# Fitting a minibinder to a bacterial DNA methyltransferase

The surface this binder covers is a patchwork of short helices and loops, with aromatic, aliphatic and charged side chains close together. It belongs to a bacterial site-specific DNA-methyltransferase (adenine-specific). The binder is a 71-residue miniprotein with three helices and a loop at its C-terminal end.

Target sequence: MRGDVSHPNQGGFDVVIGNPPYVNRRELSYRITGFETDNVDDIYASCCERSAQITRPDGRLSLIVPIRSQFADRDESLRKFYERRFDAIWVSTFQERPAALFQVKVRSTIITAAGYGSVSELHTTLTHSWIEAFRPHLMATLRYSLRPAGSRTPNWMRASSDAMFELIDTLLAKGTISSTPLVRVSDYSVGFKKTATYFLSTYTVPPVTYDKTTHATVPLNEGKLFVQNRKDQLAASAIAASRLAFLWWTFTGDCFNVTKGTMSQIPFSPHAYGQDTFDALVELGERIEEALPAVRSWDLNSGKYVGGYAIPELRHLTGQADEIMLEAIGRIDLLPEIQYAHARMYKSTGISATTLRKLPFEVEV

Starting binder: MLEEKIEEYVKIFKEEFKKDGIDDIDEEEFLKEFREFAKKKGSNKDTILADLYDFYNYYKDRKIIKHYKKV

Co-folded model of the target and the binder:
Amino acid sequence: MRGDVSHPNQGGFDVVIGNPPYVNRRELSYRITGFETDNVDDIYASCCERSAQITRPDGRLSLIVPIRSQFADRDESLRKFYERRFDAIWVSTFQERPAALFQVKVRSTIITAAGYGSVSELHTTLTHSWIEAFRPHLMATLRYSLRPAGSRTPNWMRASSDAMFELIDTLLAKGTISSTPLVRVSDYSVGFKKTATYFLSTYTVPPVTYDKTTHATVPLNEGKLFVQNRKDQLAASAIAASRLAFLWWTFTGDCFNVTKGTMSQIPFSPHAYGQDTFDALVELGERIEEALPAVRSWDLNSGKYVGGYAIPELRHLTGQADEIMLEAIGRIDLLPEIQYAHARMYKSTGISATTLRKLPFEVEV
Amino acid sequence: MLEEKIEEYVKIFKEEFKKDGIDDIDEEEFLKEFREFAKKKGSNKDTILADLYDFYNYYKDRKIIKHYKKV
């Protein structure tokens, strides 16, 4: 073909790179229309679509976009457009701490794409947590993983390795932590905090929050995953305490908010792997619950002693959840992969200089 | 040279460990454990720096948890 100019008039550029604006369409004084991606709230989607349109068939594209492009329902039009246009897509994702790509601390995604036609290869990284000293070497520290053919994994799910991509895909074939039909409300739930640092902050016994001044109990800001009965509650709590459940959250969402949607879709059905597996999860859930009083903690925030649990101190128990789940599918060999991925993804041990293990006042037993 | 990059990374990691309050890192032990990790992973020229960064985070997790228990 080349090395030479054989087509002086051609449609598009050899290379397109950019950092399109992250602006809600409602903030514009003018209207952008005529794109398949018009439904996306922010105009970066229109810019991404146009960028792909001006890239020649054998050209390459690389764009920096918000992390929500990988998973938000409304961004599906953009993902589908790219999957129809490029036969190979590489998606890298970057945390905002300890270092960020931009001075403004945001989680960013880089979409790189090449080839012409329907996607045959989608490669993703985990949400890369990196240190500023490595900025000159940042790209050398990335690991891309290939989405399995015919995968059940959602959207542009991130993965830490090919093995982890395959594991999640395999687990999704047998269902999720939620029952079918979904329990909407019951006396039995797994509570969870709406953020996470080391593990998903889950519990069968809600921690108690106190007003700093009055010492009265106040409501905890939490979500709940409802289950059918006590044994299901214990089994679900064990599953939710796993590194695998934490990784599911980091692979599929924004790596900041823990939502009921994410919690309800954790890819391990407690009843799908036989009674011995279910019973082992129930027993583990009992041991975790029994240990919660010993790891109570409080953070002073907005005039409240906000209750929690120092769950990393229970990692000898919560780590058994990963073992049970992997043994259930004959893949205990993947335990190191889960541990490696988790070590890359957690934000901190959840222990800060201001975290209390005792309240500065007496509490009635 | 690749070996020189590995040494550069280890110098950076040592400084980052100090920032995390971990100042008792034995560099020879770290590199020995990394070489065993890399062998098991099947590291090559193209992956070894990514593998080194994975290993650093895994090693740090072990050290932070051990250090935390001292408190």

Every structure and every effect on binding here is computed, and none is measured. In each round, a script makes one or two replacements in the running best, and the variant is compared with it.

## Round 1: Y58E

Binder Y58, on helix 3, rests against target Y340. Is the Y58E variant predicted to bind more tightly than the starting design?

Result: No, less tightly. The starting design remains the running best.

The glutamate still reaches Y340, but binder K41 loses its salt bridge to target E337, and contacts along helix 1 shift. A flexible, charged side chain is probably a poor substitute for a broad ring beside the target's tyrosine.

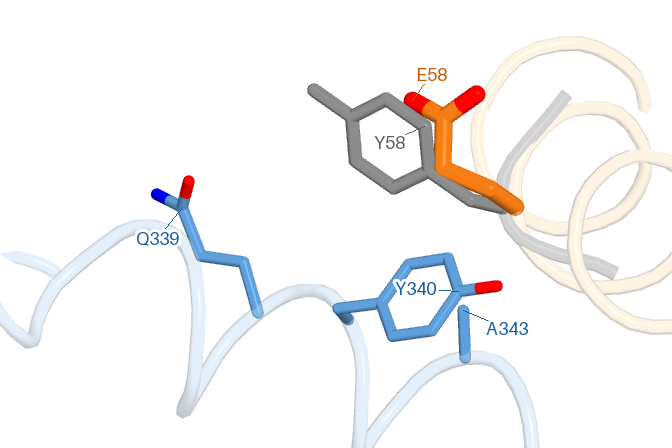
Y58E near target Q339, Y340 and A343, with the old side chain gray, the new one orange and target residues blue. Throughout, dashed lines are the polar contacts of just the one model drawn; the text goes by what most predictions agree on, which may be fewer bonds.

## Round 2: Y9F+F37K

Binder Y9, on helix 1, touches target F134 and H137, while F37, on helix 2, touches target Y340. How does Y9F+F37K fare against the running best?

Result: About equally in the prediction, so neither replacement is kept.

F9 retains both neighbors and adds target T141. K37 only grazes Y340, and the salt bridge from binder K41 to E337 disappears. Either these contacts matter little or the gains and losses cancel.

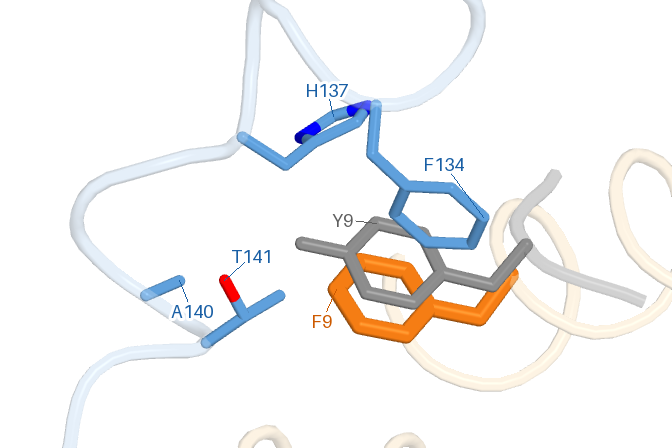
Y9F with target F134, H137, A140 and T141.

## Round 3: Y9N

This time the tyrosine against target F134 and H137 becomes a small, polar asparagine. In which direction does Y9N push predicted binding?

Result: It stays about where it was, and Y9 remains.

N9 touches the same target residues. Binder E8 loses its hydrogen bond to H137, while binder L49 gains contact with target A140. Position 9 apparently does not need a ring.

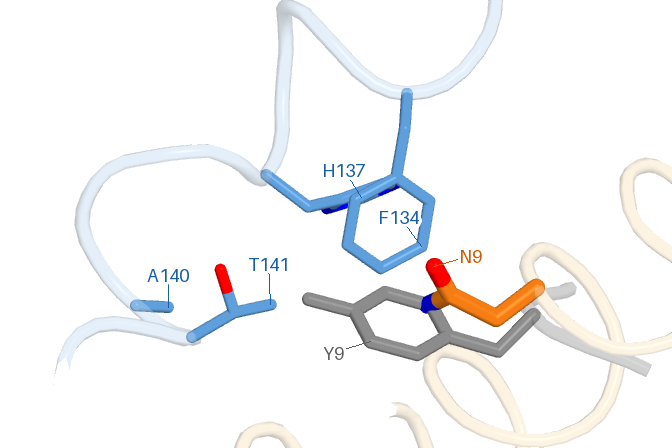
Y9N with target F134, H137, A140 and T141.

## Round 4: I12V+K41R

Binder I12, on helix 1, contacts target F134. K41, on helix 2, forms a salt bridge with target E337 but also lies near the positive R143. Does predicted binding survive I12V+K41R intact?

Result: Yes, and it improves. This variant becomes the running best.

V12 settles against target A133. R41 keeps the salt bridge, still near R143, and also lies against Y340. Binder F13 and L49 pick up target I131 and A140, though E8 loses its bond to H137. Arginine's flat tip suits an aromatic neighbor, and valine may let helix 1 sit more snugly, but the credit cannot be divided.

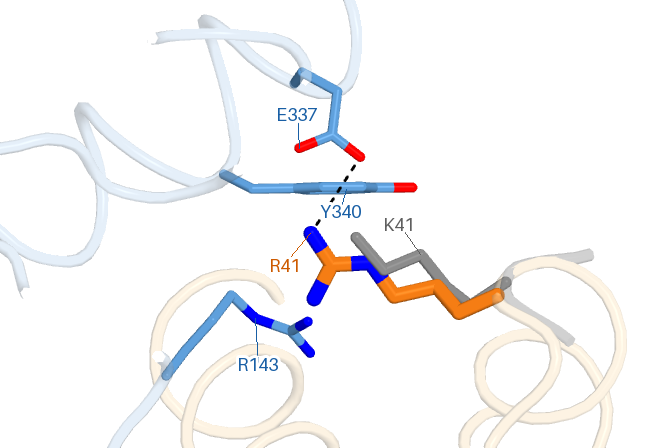
K41R with target R143, E337 and Y340.

## Round 5: R41Y+N57W

Binder R41 pairs with target E337 and touches Y340. N57, on helix 3, sits against target A343 and R344. What is the net effect of R41Y+N57W?

Result: A net loss in predicted binding. Both replacements are dropped.

Y41 touches R143 and Y340 but cannot form a salt bridge. W57 leaves A343 and extends to target P98, S129 and I131, while binder Y53 shifts its hydrogen bond from the backbone of S129 to that of I131. The lost charge pair or the tryptophan's bulk could be responsible.

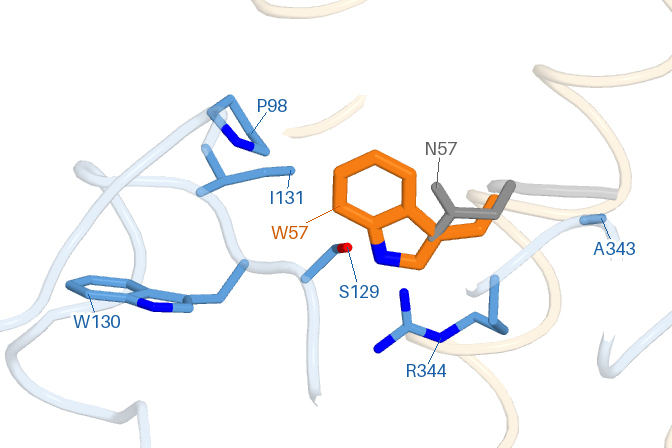
N57W with target P98, S129, W130, I131, A343 and R344.

## Round 6: F37R+D51R

Binder F37 leans on target Y340, and D51, on helix 3, forms a salt bridge with target R143. Which is predicted to bind more tightly, F37R+D51R or the running best?

Result: The running best, which stays in place.

R37 hardly reaches Y340, and R51 finds no lasting partner. Binder K5 and L49 also lose their contacts with target H137 and A140. Since a positive residue at 37 was tolerated in round 2, the charge reversal beside R143 is the likelier cause, though it is not tested alone.

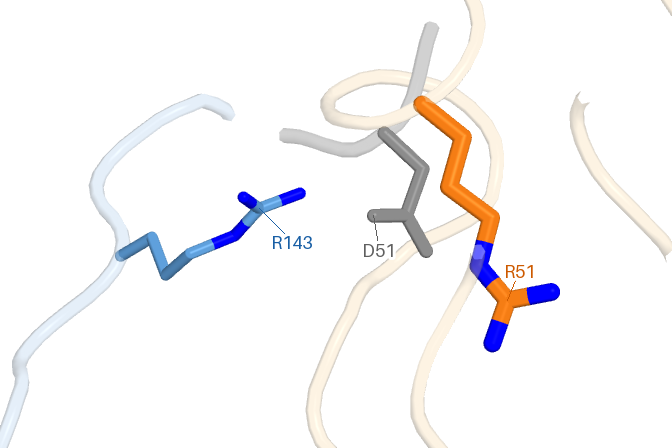
D51R with target R143.

## Round 7: Y58F

Binder Y58 lies against target Y340, and phenylalanine removes only its hydroxyl. Is the Y58F variant predicted to bind more tightly than the running best?

Result: No, about as tightly, so Y58 stays.

F58 keeps the contact with Y340. Taken with round 1, this suggests that the ring is the useful part and the hydroxyl is dispensable.

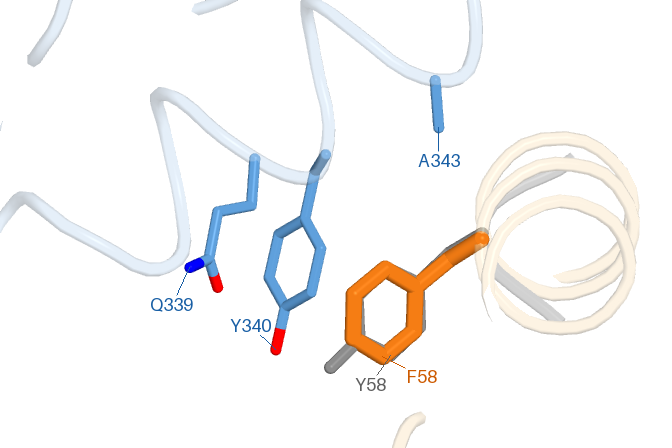
Y58F with target Q339, Y340 and A343.

## Round 8: K5R+D54E

Binder K5, on helix 1, touches target H137. D54, on helix 3, forms salt bridges with target R143 and R344. How does K5R+D54E fare against the running best?

Result: It fares better in the prediction, and both replacements are carried forward.

R5 still touches H137. E54 keeps the bridge to R143, gives up the one to R344 and gains contact with Y340. Its extra methylene may let it meet the ring while holding the charge pair, although R5 could also contribute.

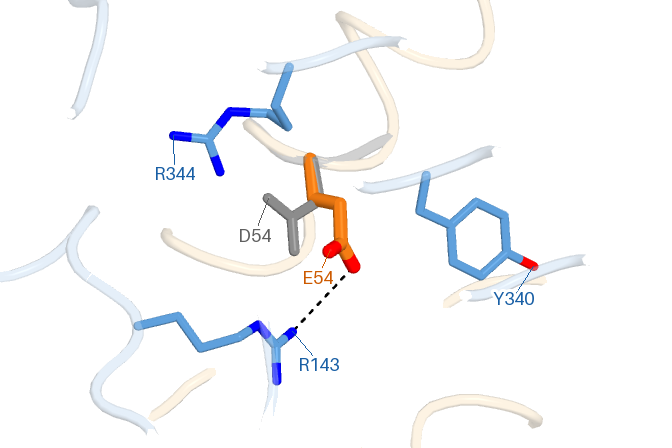
D54E with target R143, Y340 and R344.

## Round 9: Y9L+Y68W

Binder Y9 now touches target F134, H137 and T141. Y68, in the C-terminal loop, rests on target I351. In which direction does Y9L+Y68W push predicted binding?

Result: Nowhere to speak of. The running best is unchanged.

L9 keeps F134 and H137 but misses T141. W68 holds I351 and spreads onto target E313 and R315, while binder F13 and Y53 lose touch with target I131. The larger ring may bring nothing, or its benefit may be offset by these losses.

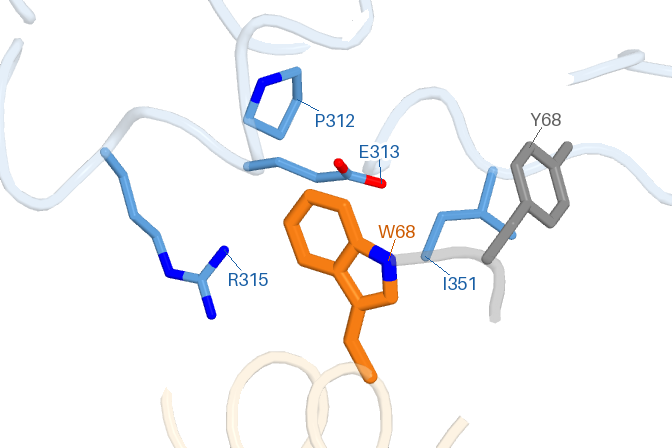
Y68W with target P312, E313, R315 and I351, the old binder overlaid on the new pose.

## Round 10: R5L+R41K

Binder R5 contacts target H137, while R41 pairs with target E337 and touches Y340. Does predicted binding survive R5L+R41K intact?

Result: Yes, essentially intact. With no gain, both arginines stay.

L5 still meets H137, and K41 keeps both the salt bridge and the Y340 contact. Binder E54 comes near the like-charged E337 at no evident cost. Neither arginine seems essential, which hints that V12 and E54 mattered in rounds 4 and 8, without proving it.

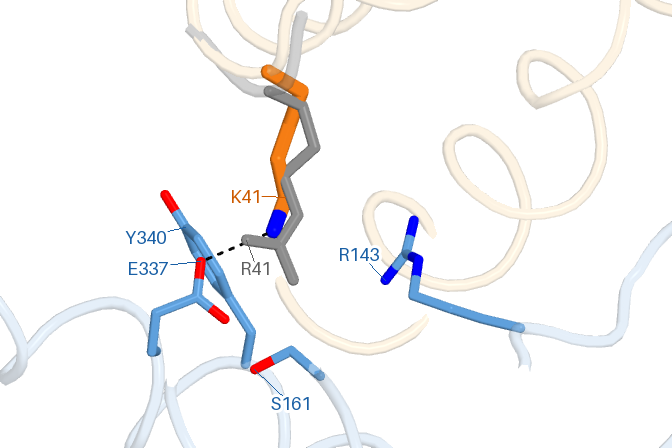
R41K with target R143, S161, E337 and Y340.

## Round 11: E54I

Binder E54 pairs with target R143 and touches Y340. What is the net effect of E54I, which puts a branched hydrophobic side chain there?

Result: A large loss in predicted binding. E54 stays.

The binder adopts a different pose, in which I54 touches target R344 and neither former partner. Both aspartate and glutamate bridge to R143 from this position, so the negative charge probably helps anchor helix 3.

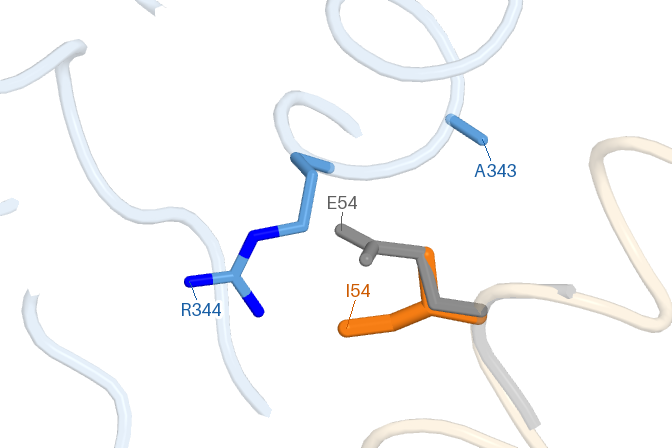
E54I with target A343 and R344, the old binder overlaid on the new pose.

## Round 12: N57E+Y58L

On helix 3, binder N57 touches target A343 and R344, and Y58 touches target Q339 and Y340. Which is predicted to bind more tightly, N57E+Y58L or the running best?

Result: The running best, by a wide margin. The pair is discarded.

E57 gains a salt bridge to R344 but leaves A343, and L58 keeps only Y340. Binder F37 loses Y340, R41 loses its bridge to E337, and V12 loses F134. Removing the ring at 58 may unsettle the cluster around Y340, in line with round 1, but E57 may share the blame.

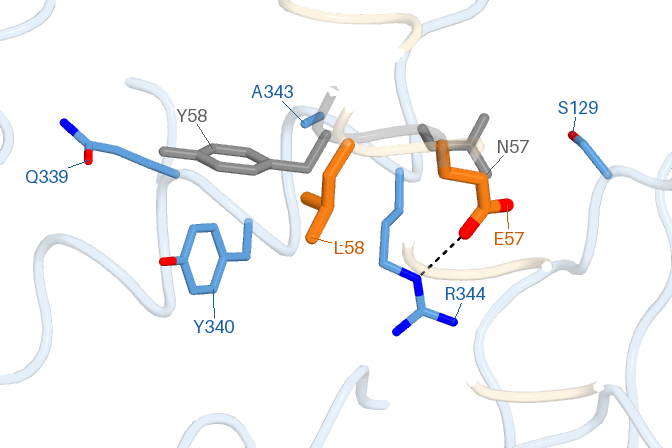
N57E+Y58L with target S129, Q339, Y340, A343 and R344.

## Round 13: Y68F

Binder Y68, in the C-terminal loop, touches target I351. Is the Y68F variant predicted to bind more tightly than the running best?

Result: Yes, more tightly. It becomes the running best.

F68 nestles among target P312, T349 and I351, and its backbone hydrogen-bonds to R315. Binder K69 gains a backbone hydrogen bond to R315 and contact with E313, while I65 reaches target Y198. A plain ring probably fits this largely nonpolar spot better than tyrosine or the bulkier tryptophan, letting the loop settle.

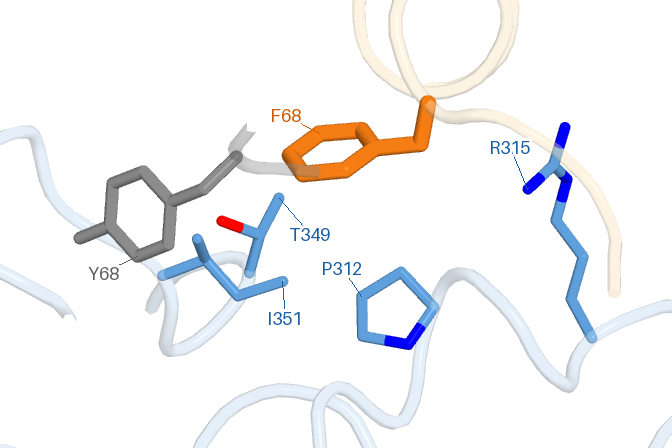
Y68F with target P312, R315, T349 and I351, the old binder overlaid on the new pose.

## Round 14: Y9W+E16Y

On helix 1, binder Y9 touches target F134, H137 and T141, and E16 touches target I131. How does Y9W+E16Y fare against the running best?

Result: It fares worse in the prediction, and neither replacement is kept.

W9 loses T141, and Y16 stays on I131. Farther away, binder D61 gains a salt bridge to target R315, but I65 loses Y198 and its backbone bond to R315, and K69 leaves E313. The larger rings may nudge the whole binder, though the local contacts do not explain the loss.

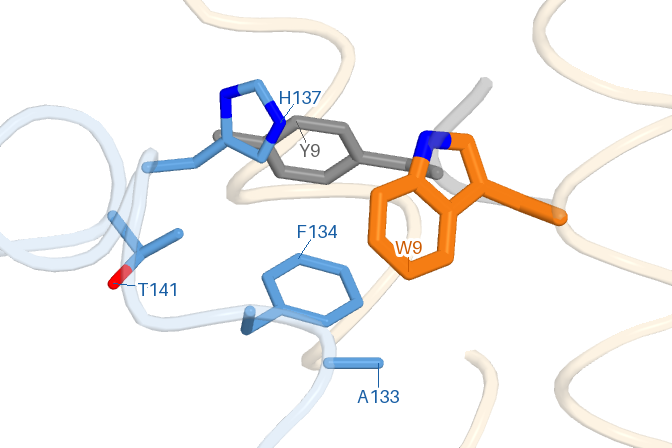
Y9W with target A133, F134, H137 and T141.

## What this target wants

The best design overall comes from round 13 and carries K5R+I12V+K41R+D54E+Y68F. It is predicted to bind far better than the starting design, with a confidently modelled interface.

Final binder: MLEERIEEYVKVFKEEFKKDGIDDIDEEEFLKEFREFAKKRGSNKDTILADLYEFYNYYKDRKIIKHFKKV

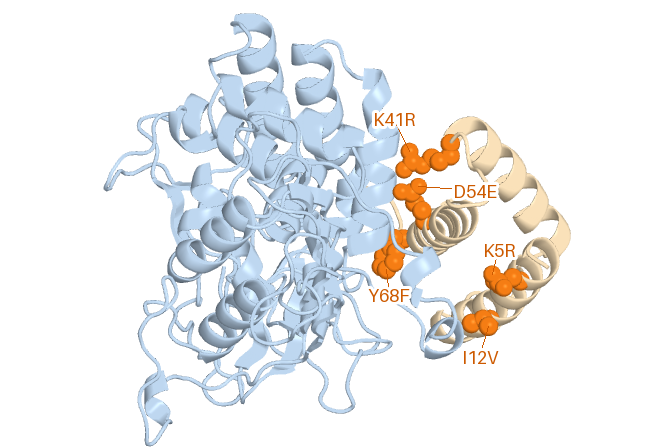
The final complex, with the target pale blue, the binder pale orange and side chains that differ from the start as orange spheres.

Helix 3 carries the center of the interface. The predictions favor acids at binder positions 51 and 54, facing target R143, and tyrosine or phenylalanine at 58, against target Y340. They also favor keeping asparagine at 57, although it was only replaced in pairs. Binder Y53 and D61 hydrogen-bond to the target's S129 backbone and to Y198 and Y346, respectively, but were never varied.

At the edges, the predictions favor phenylalanine at binder position 68, beside target P312, T349 and I351, and either lysine or arginine at 41, opposite target E337. Valine at 12 belongs to a favorable pair, while positions 5 and 9 accept several kinds of side chain.

The clearest things to avoid are a hydrophobic replacement for the acid at 54 and the loss of the ring at 58. Paired replacements also argue against a positive charge at 51, and against adding large rings at 41 and 57 or at 9 and 16.